# Substitutions in a nanobody against a bacterial phage-related protein

The target is a phage-related protein from bacteria, possibly a single domain of it: MTWNIEFYNDSVEEAILEMPPKIQARMLRLLELIEEHGANLGPPHTESMGDGLFEIRAKAKEGIGRSLYCYMKGRHIIVLLAFVKKSSKTPRSELELARKRKSEVENEHSKPKK

The starting nanobody, numbered sequentially rather than by an antibody scheme: EVQLVESGGGLVKPGGSLRLSCAASGFTFSDYNMAWFRQAPGKEREFVSAIYSSGRIAYADSVKGRFTISRDNAKNSLYLQMNSLRAEDTAVYYCAAVDGSGPILFMQYWGQGTLVTVSS

However plausible they look, all structures and binding effects described here are computed predictions, not measurements.

## 1. I104L

The binder substitution I104L, in CDR3, scores below the parent sequence. I104 rests against target E13 and L17 and hydrogen-bonds to E13 through its backbone, whereas the leucine mutant cannot be placed reliably on the target. The two side chains match in size and hydrophobicity, so the β-branched shape of isoleucine probably matters here. I104 stays.

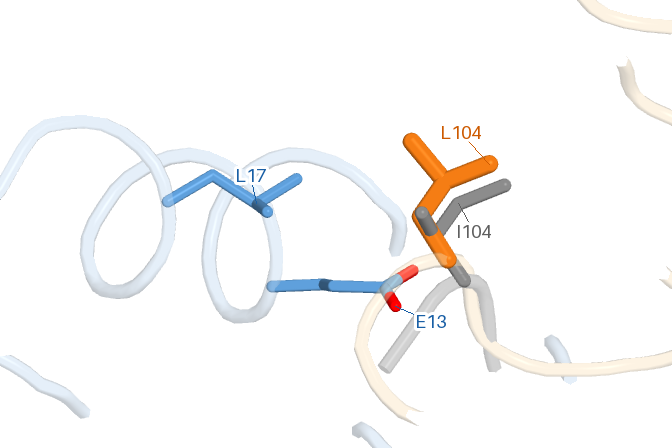
Binder I104L beside target E13 and L17, with the old side chain in gray, the new one in orange and target residues in blue. These views use one predicted model apiece and draw its polar contacts as dashes; the text goes by what most predictions agree on, which may be fewer bonds.

## 2. Y52N and I104R

Combining Y52N in CDR2 with I104R in CDR3 has a strongly negative predicted effect. In the parent sequence, Y52 touches target D10 and hydrogen-bonds to E13, while I104 covers target L17. The mutant has no dependable binding geometry. Shortening one side chain and charging the other could each be harmful, and this pair cannot separate them. Neither is kept.

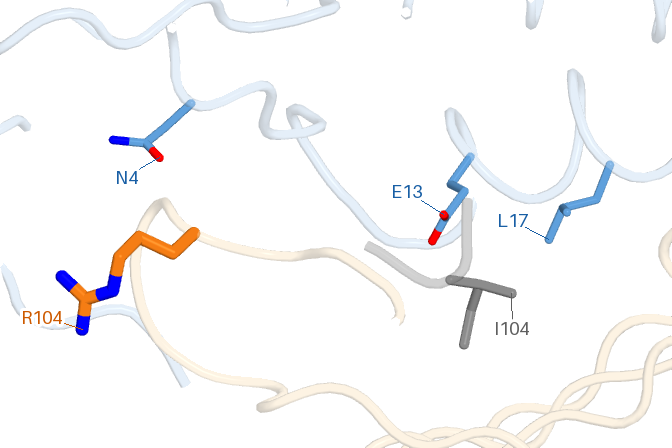
I104R with the mutant overlaid on the parent's pose, near target N4, E13 and L17.

## 3. S101G

S101G, in CDR3, leaves the prediction essentially unchanged. Neither serine nor glycine makes a lasting contact with the target, so the hydroxyl appears dispensable. The parent sequence keeps S101.

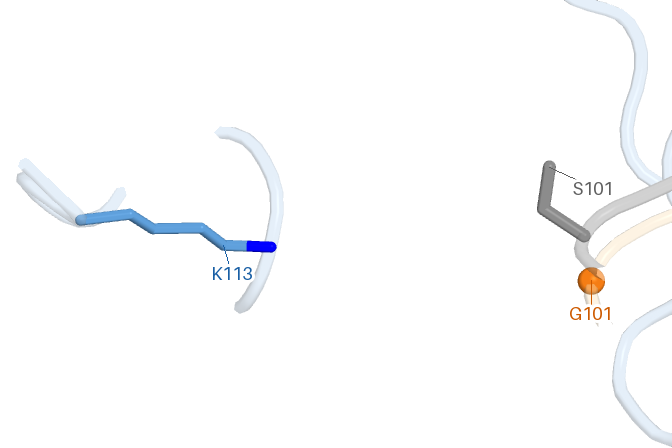
S101G, shown with target K113.

## 4. R56E

With R56E in CDR2, the binder underperforms in silico. R56 lies against target D10 and S11 and forms a salt bridge with E14, but no convincing complex emerges with glutamate. Reversing the charge probably turns attraction to this acidic helix into repulsion, and R56 is retained.

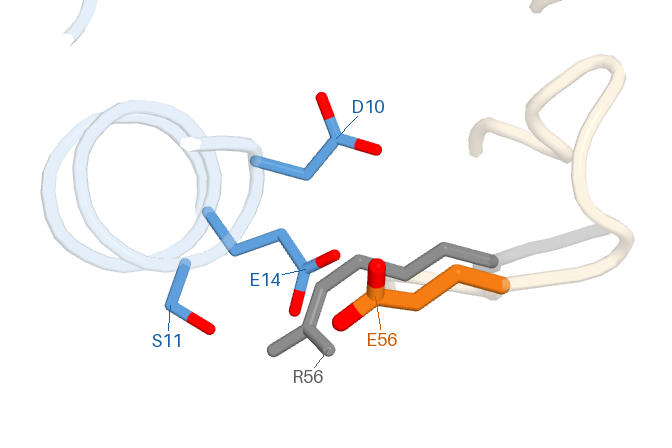
R56E next to target D10, S11 and E14.

## 5. Y52N

On its own, Y52N scores far below the parent sequence and is dropped. Tyrosine reaches target D10 and E13, while the asparagine mutant has no well-defined position on the target. Asparagine can form hydrogen bonds but is probably too short to make them from here. This substitution could account for the large loss in mutant 2, leaving the effect of I104R unknown.

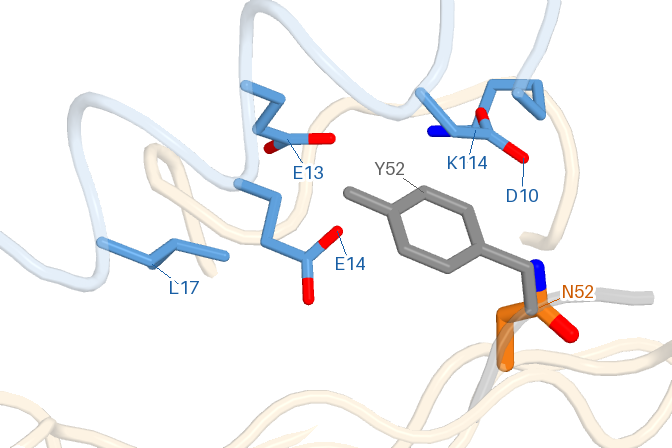
Y52N with target D10, E13, E14, L17 and K114.

## 6. Y52W

The modelled interface improves with Y52W. Where tyrosine touches target D10 and hydrogen-bonds to E13, tryptophan hydrogen-bonds to D10 and spreads across D10, E13, E14 and L17. The larger indole seems to suit this helix because it offers both an NH donor for a carboxylate and a broad face for nonpolar contact. W52 becomes part of the parent sequence.

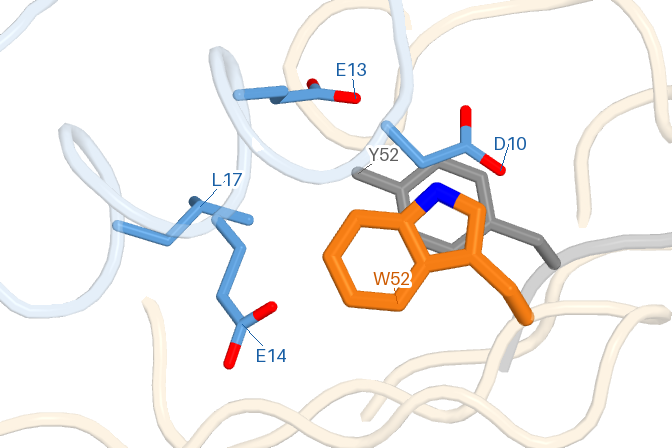
Y52W alongside target D10, E13, E14 and L17.

## 7. A58V

The predicted effect of A58V, in CDR2, is neutral. Alanine touches target E18, and valine extends that contact to E14 and L17. There appears to be room for a slightly larger side chain, but the added contact brings no clear benefit, so A58 stays.

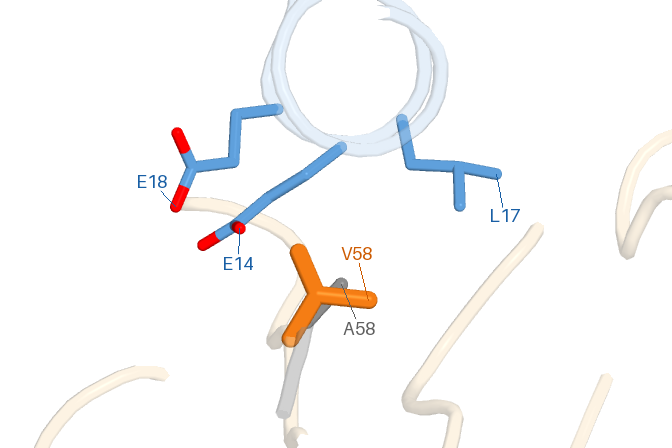
A58V near target E14, L17 and E18.

## 8. L105N

L105N, in CDR3, underperforms by a wide margin in silico. L105 sits against a hydrophobic patch formed by target F7, L17 and L28, and also touches E13, to which its backbone hydrogen-bonds. The mutant yields no trustworthy complex. A short polar amide is probably a poor cover for this patch, and leucine is kept.

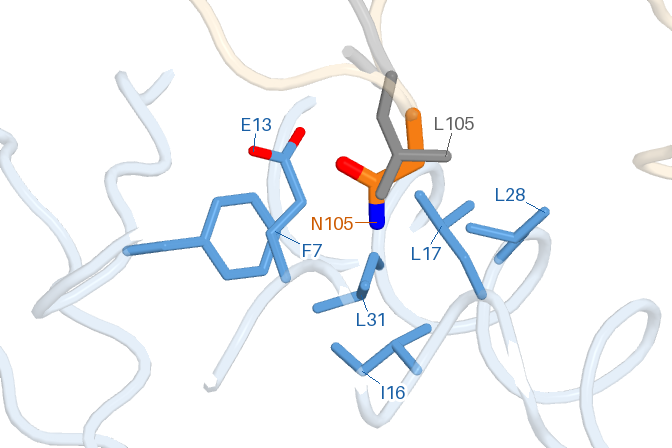
L105N among target F7, E13, I16, L17, L28 and L31.

## 9. L105R

L105R scores about level with the parent sequence. Arginine preserves the contact with target F7 and the backbone hydrogen bond to E13, gives up L17 and L28, and forms a salt bridge with E35. Elsewhere, binder D61 picks up target P20, while binder F106 loses target I5.

Unlike asparagine, arginine has a long aliphatic stem that may partly stand in for leucine, with the salt bridge perhaps making up the difference. The trade offers no net gain, and L105 remains.

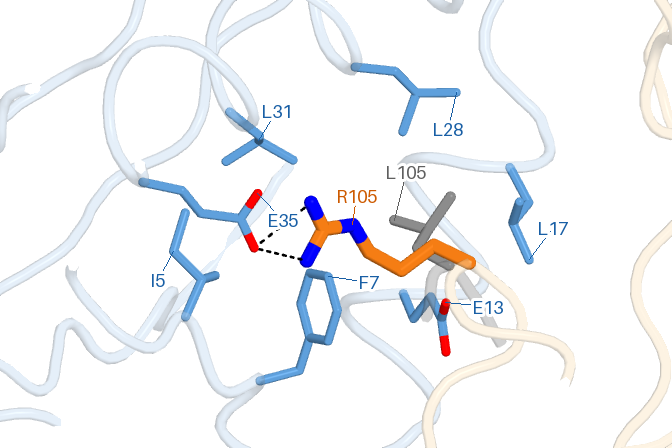
L105R with target I5, F7, E13, L17, L28, L31 and E35.

## 10. A58Y

With A58Y, the modelled interface deteriorates. Locally the substitution looks attractive: tyrosine keeps alanine's contact with target E18, adds a hydrogen bond to it and touches E14. Binder framework residues E44 and E46 also meet target A25 and P21, respectively, and binder R56 gains a salt bridge with target D10.

However, binder W52 loses its packing against target D10, E14 and L17. The bulky ring may shift the binder enough to sacrifice contacts worth more than the new ones. A58 is retained.

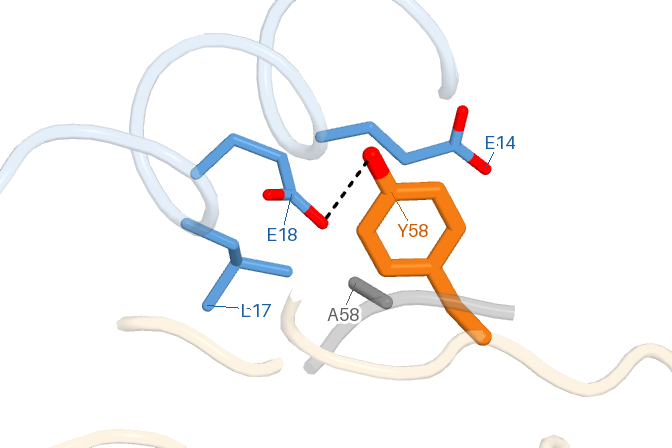
A58Y beside target E14, L17 and E18.

## 11. W52H

The predicted effect of W52H is strongly negative. Tryptophan spans the target helix from D10 to L17, whereas the histidine mutant cannot be docked with any certainty. Histidine is aromatic and can donate a hydrogen bond, so those properties alone seem insufficient. Like asparagine, it probably lacks the reach, and W52 stays.

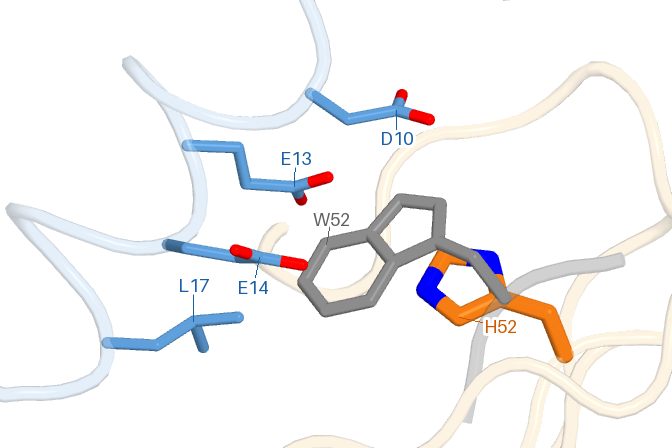
W52H facing target D10, E13, E14 and L17.

## 12. I57T

I57T, in CDR2, makes no appreciable difference in silico. Both side chains only graze target E14 and E18, which may explain why the change in polarity is tolerated. Binder F106 loses its contact with target I5, again without an evident net cost. The parent sequence keeps I57.

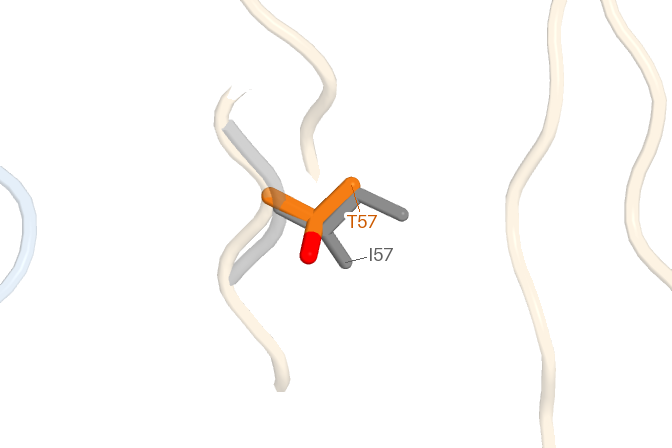
I57T, with no target residue near enough to be drawn.

## 13. A58H and L105K

The mutant carrying A58H and L105K scores far below the parent sequence and is discarded. It has no reliable bound arrangement to compare with that of A58 on target E18 and L105 on the hydrophobic patch. Histidine may crowd position 58, as tyrosine seems to, or lysine may fail to reproduce arginine's compromise at 105. The loss cannot be assigned to either.

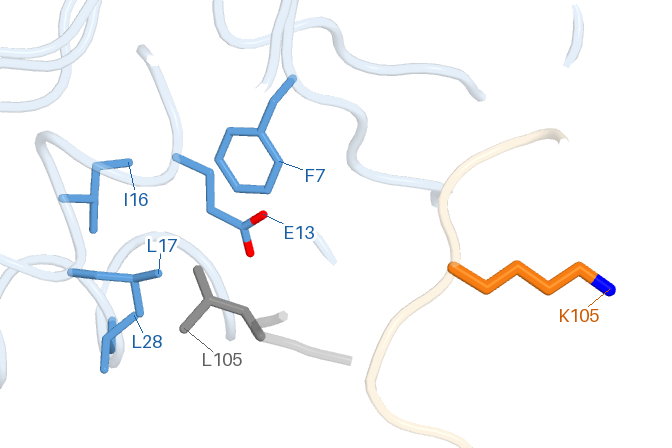
L105K with the mutant overlaid on the parent's pose, near target F7, E13, I16, L17 and L28.

## 14. I104F

The modelled interface deteriorates sharply with I104F. Isoleucine fits against target E13 and L17, but phenylalanine leaves the binder's placement uncertain. Together with I104L, this suggests that hydrophobicity is not enough at 104. A differently shaped side chain may disturb the loop's backbone hydrogen bonds to target E13. I104 is kept.

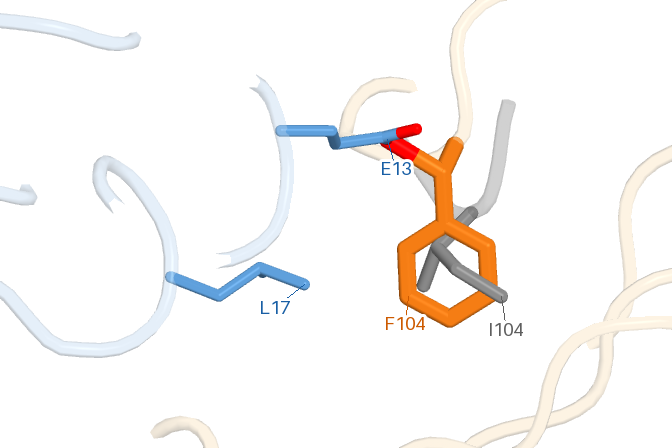
I104F next to target E13 and L17.

## 15. I104L and L105T

Together, I104L and L105T underperform heavily in silico. Both original residues contact target E13 and L17, with L105 also reaching F7 and L28, and no credible complex is found once they are replaced. I104L is already unfavorable in the starting design, and threonine is probably too short and polar for the hydrophobic patch, although its share is not isolated. Neither is carried forward.

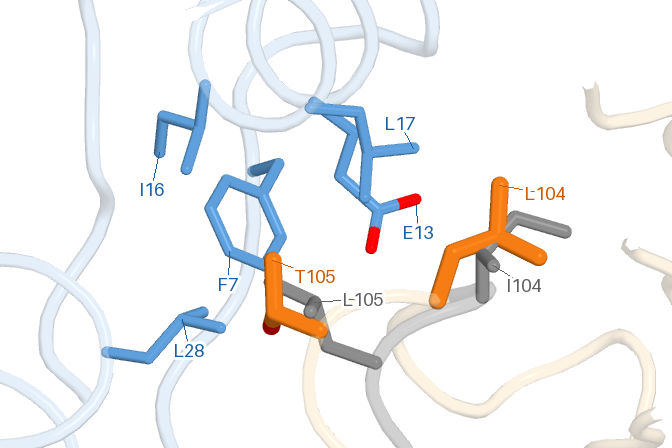
L105T and I104L with target F7, E13, I16, L17 and L28.

## 16. P103Y

P103Y, in CDR3, outperforms the parent sequence in silico. Proline touches only target F7, while tyrosine lies against E6, F7 and E13 and hydrogen-bonds to the F7 backbone. Engaging both the target's strand and its helix seems to outweigh the packing that binder W52 loses on target D10 and E14. Y103 joins W52 in the parent sequence.

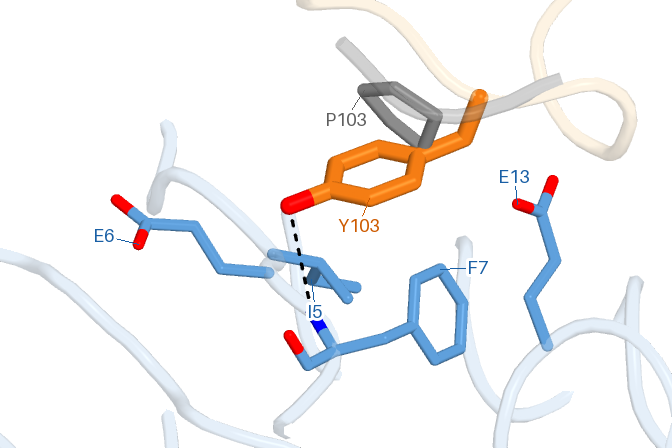
P103Y beside target I5, E6, F7 and E13.

## 17. N33H and W52R

Pairing N33H in CDR1 with W52R in CDR2 has a positive predicted effect. In the current parent sequence, W52 rests only on target L17. Arginine instead lies along D10 and E14 and forms salt bridges with D10, E13 and E14. There are some losses: the hydrogen bond from binder Y103 to target F7, the packing of binder I104 against target E13, and that of binder F106 against target I5.

Neither residue at position 33 makes a persistent target contact. Charge complementarity at 52 is therefore a plausible explanation, but neither substitution is tested alone, and H33 could act indirectly. Both are carried forward.

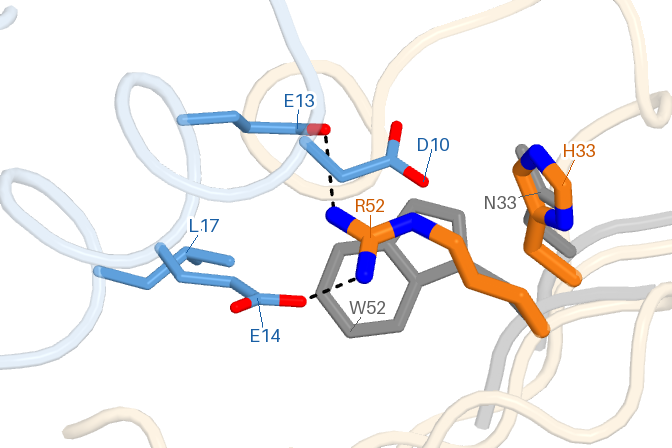
W52R and N33H, shown with target D10, E13, E14 and L17.

## 18. A58R and I104D

With A58R and I104D, the mutant scores far below the parent sequence. A58 now touches target E14 and I104 covers target L17, while the mutant settles into no clear binding mode. Aspartate would put a negative charge beside target E13 and remove a nonpolar contact, and arginine may be too bulky at 58 despite the nearby acids. Either could be responsible, and neither is kept.

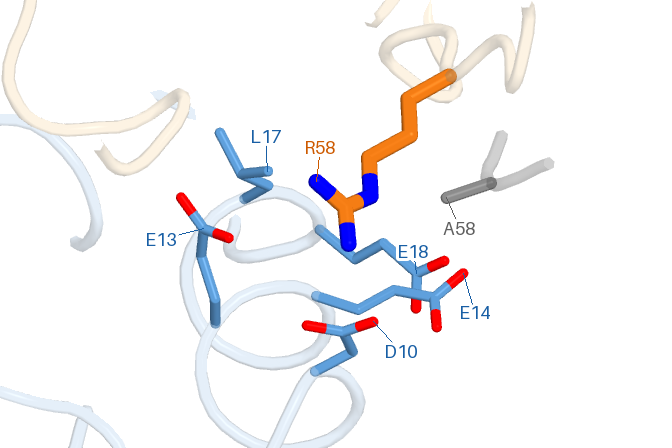
A58R near target D10, E13, E14, L17 and E18.

## 19. Y59Q

The modelled interface holds steady with Y59Q, in CDR2. Tyrosine and glutamine each just brush target E18, consistent with a peripheral position. Binder R52 loses its packing against target E14 with little apparent consequence, and Y59 stays.

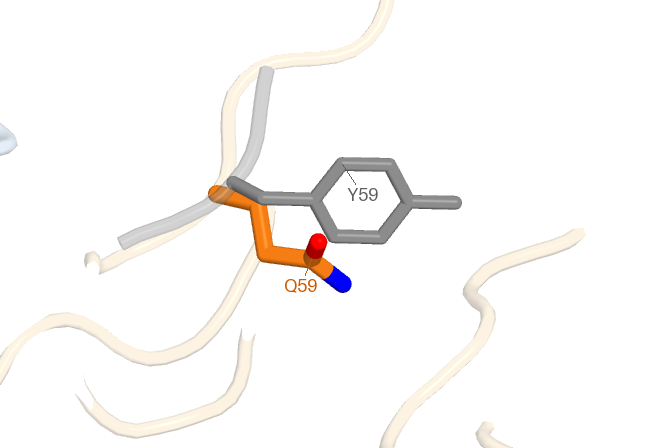
Y59Q, with no target residue within drawing range.

## The final design and what the predictions favor

The best design carries N33H, W52R and P103Y: EVQLVESGGGLVKPGGSLRLSCAASGFTFSDYHMAWFRQAPGKEREFVSAIRSSGRIAYADSVKGRFTISRDNAKNSLYLQMNSLRAEDTAVYYCAAVDGSGYILFMQYWGQGTLVTVSS

It scores far above the starting design, and its interface is predicted with confidence.

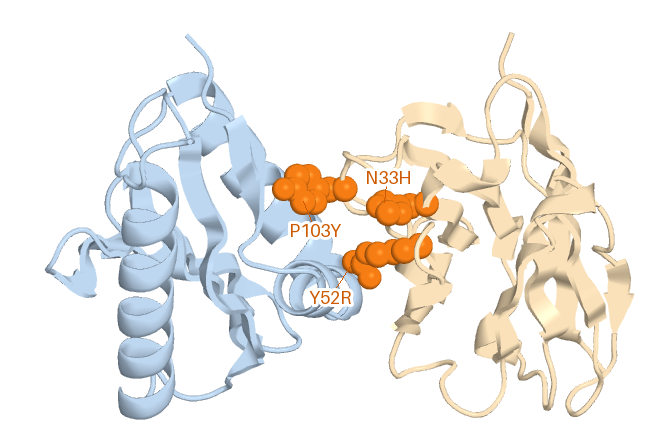
The whole final complex, with the target in pale blue, the binder in pale orange and side chains that differ from the start as orange spheres.

Against the target's acidic helix face (D10, E13 and E14), the predictions favor long hydrogen-bond donors in CDR2. The best design has arginine at both 52 and 56, although R52 is only seen together with H33. Tryptophan at 52 also outperforms the original tyrosine in silico.

In CDR3, they favor tyrosine at 103 against target E6 and F7, isoleucine at 104 against target L17, and leucine at 105 on the patch formed by target F7, I16, L17 and L28. Arginine is tolerated at 105, where it reaches target E35. The backbone at 104 and 105 hydrogen-bonds to target E13, so the loop's shape is probably worth preserving. Binder framework residues F47 and K64 meet target L17 and E18, respectively, but their importance is untested.

Binder positions 57, 59 and 101 tolerate the substitutions tried, and 58 accepts a small residue such as alanine or valine. The predictions argue against shorter side chains at 52, a negative charge at 56, a bulky ring at 58, other hydrophobic shapes at 104 and a short polar residue at 105.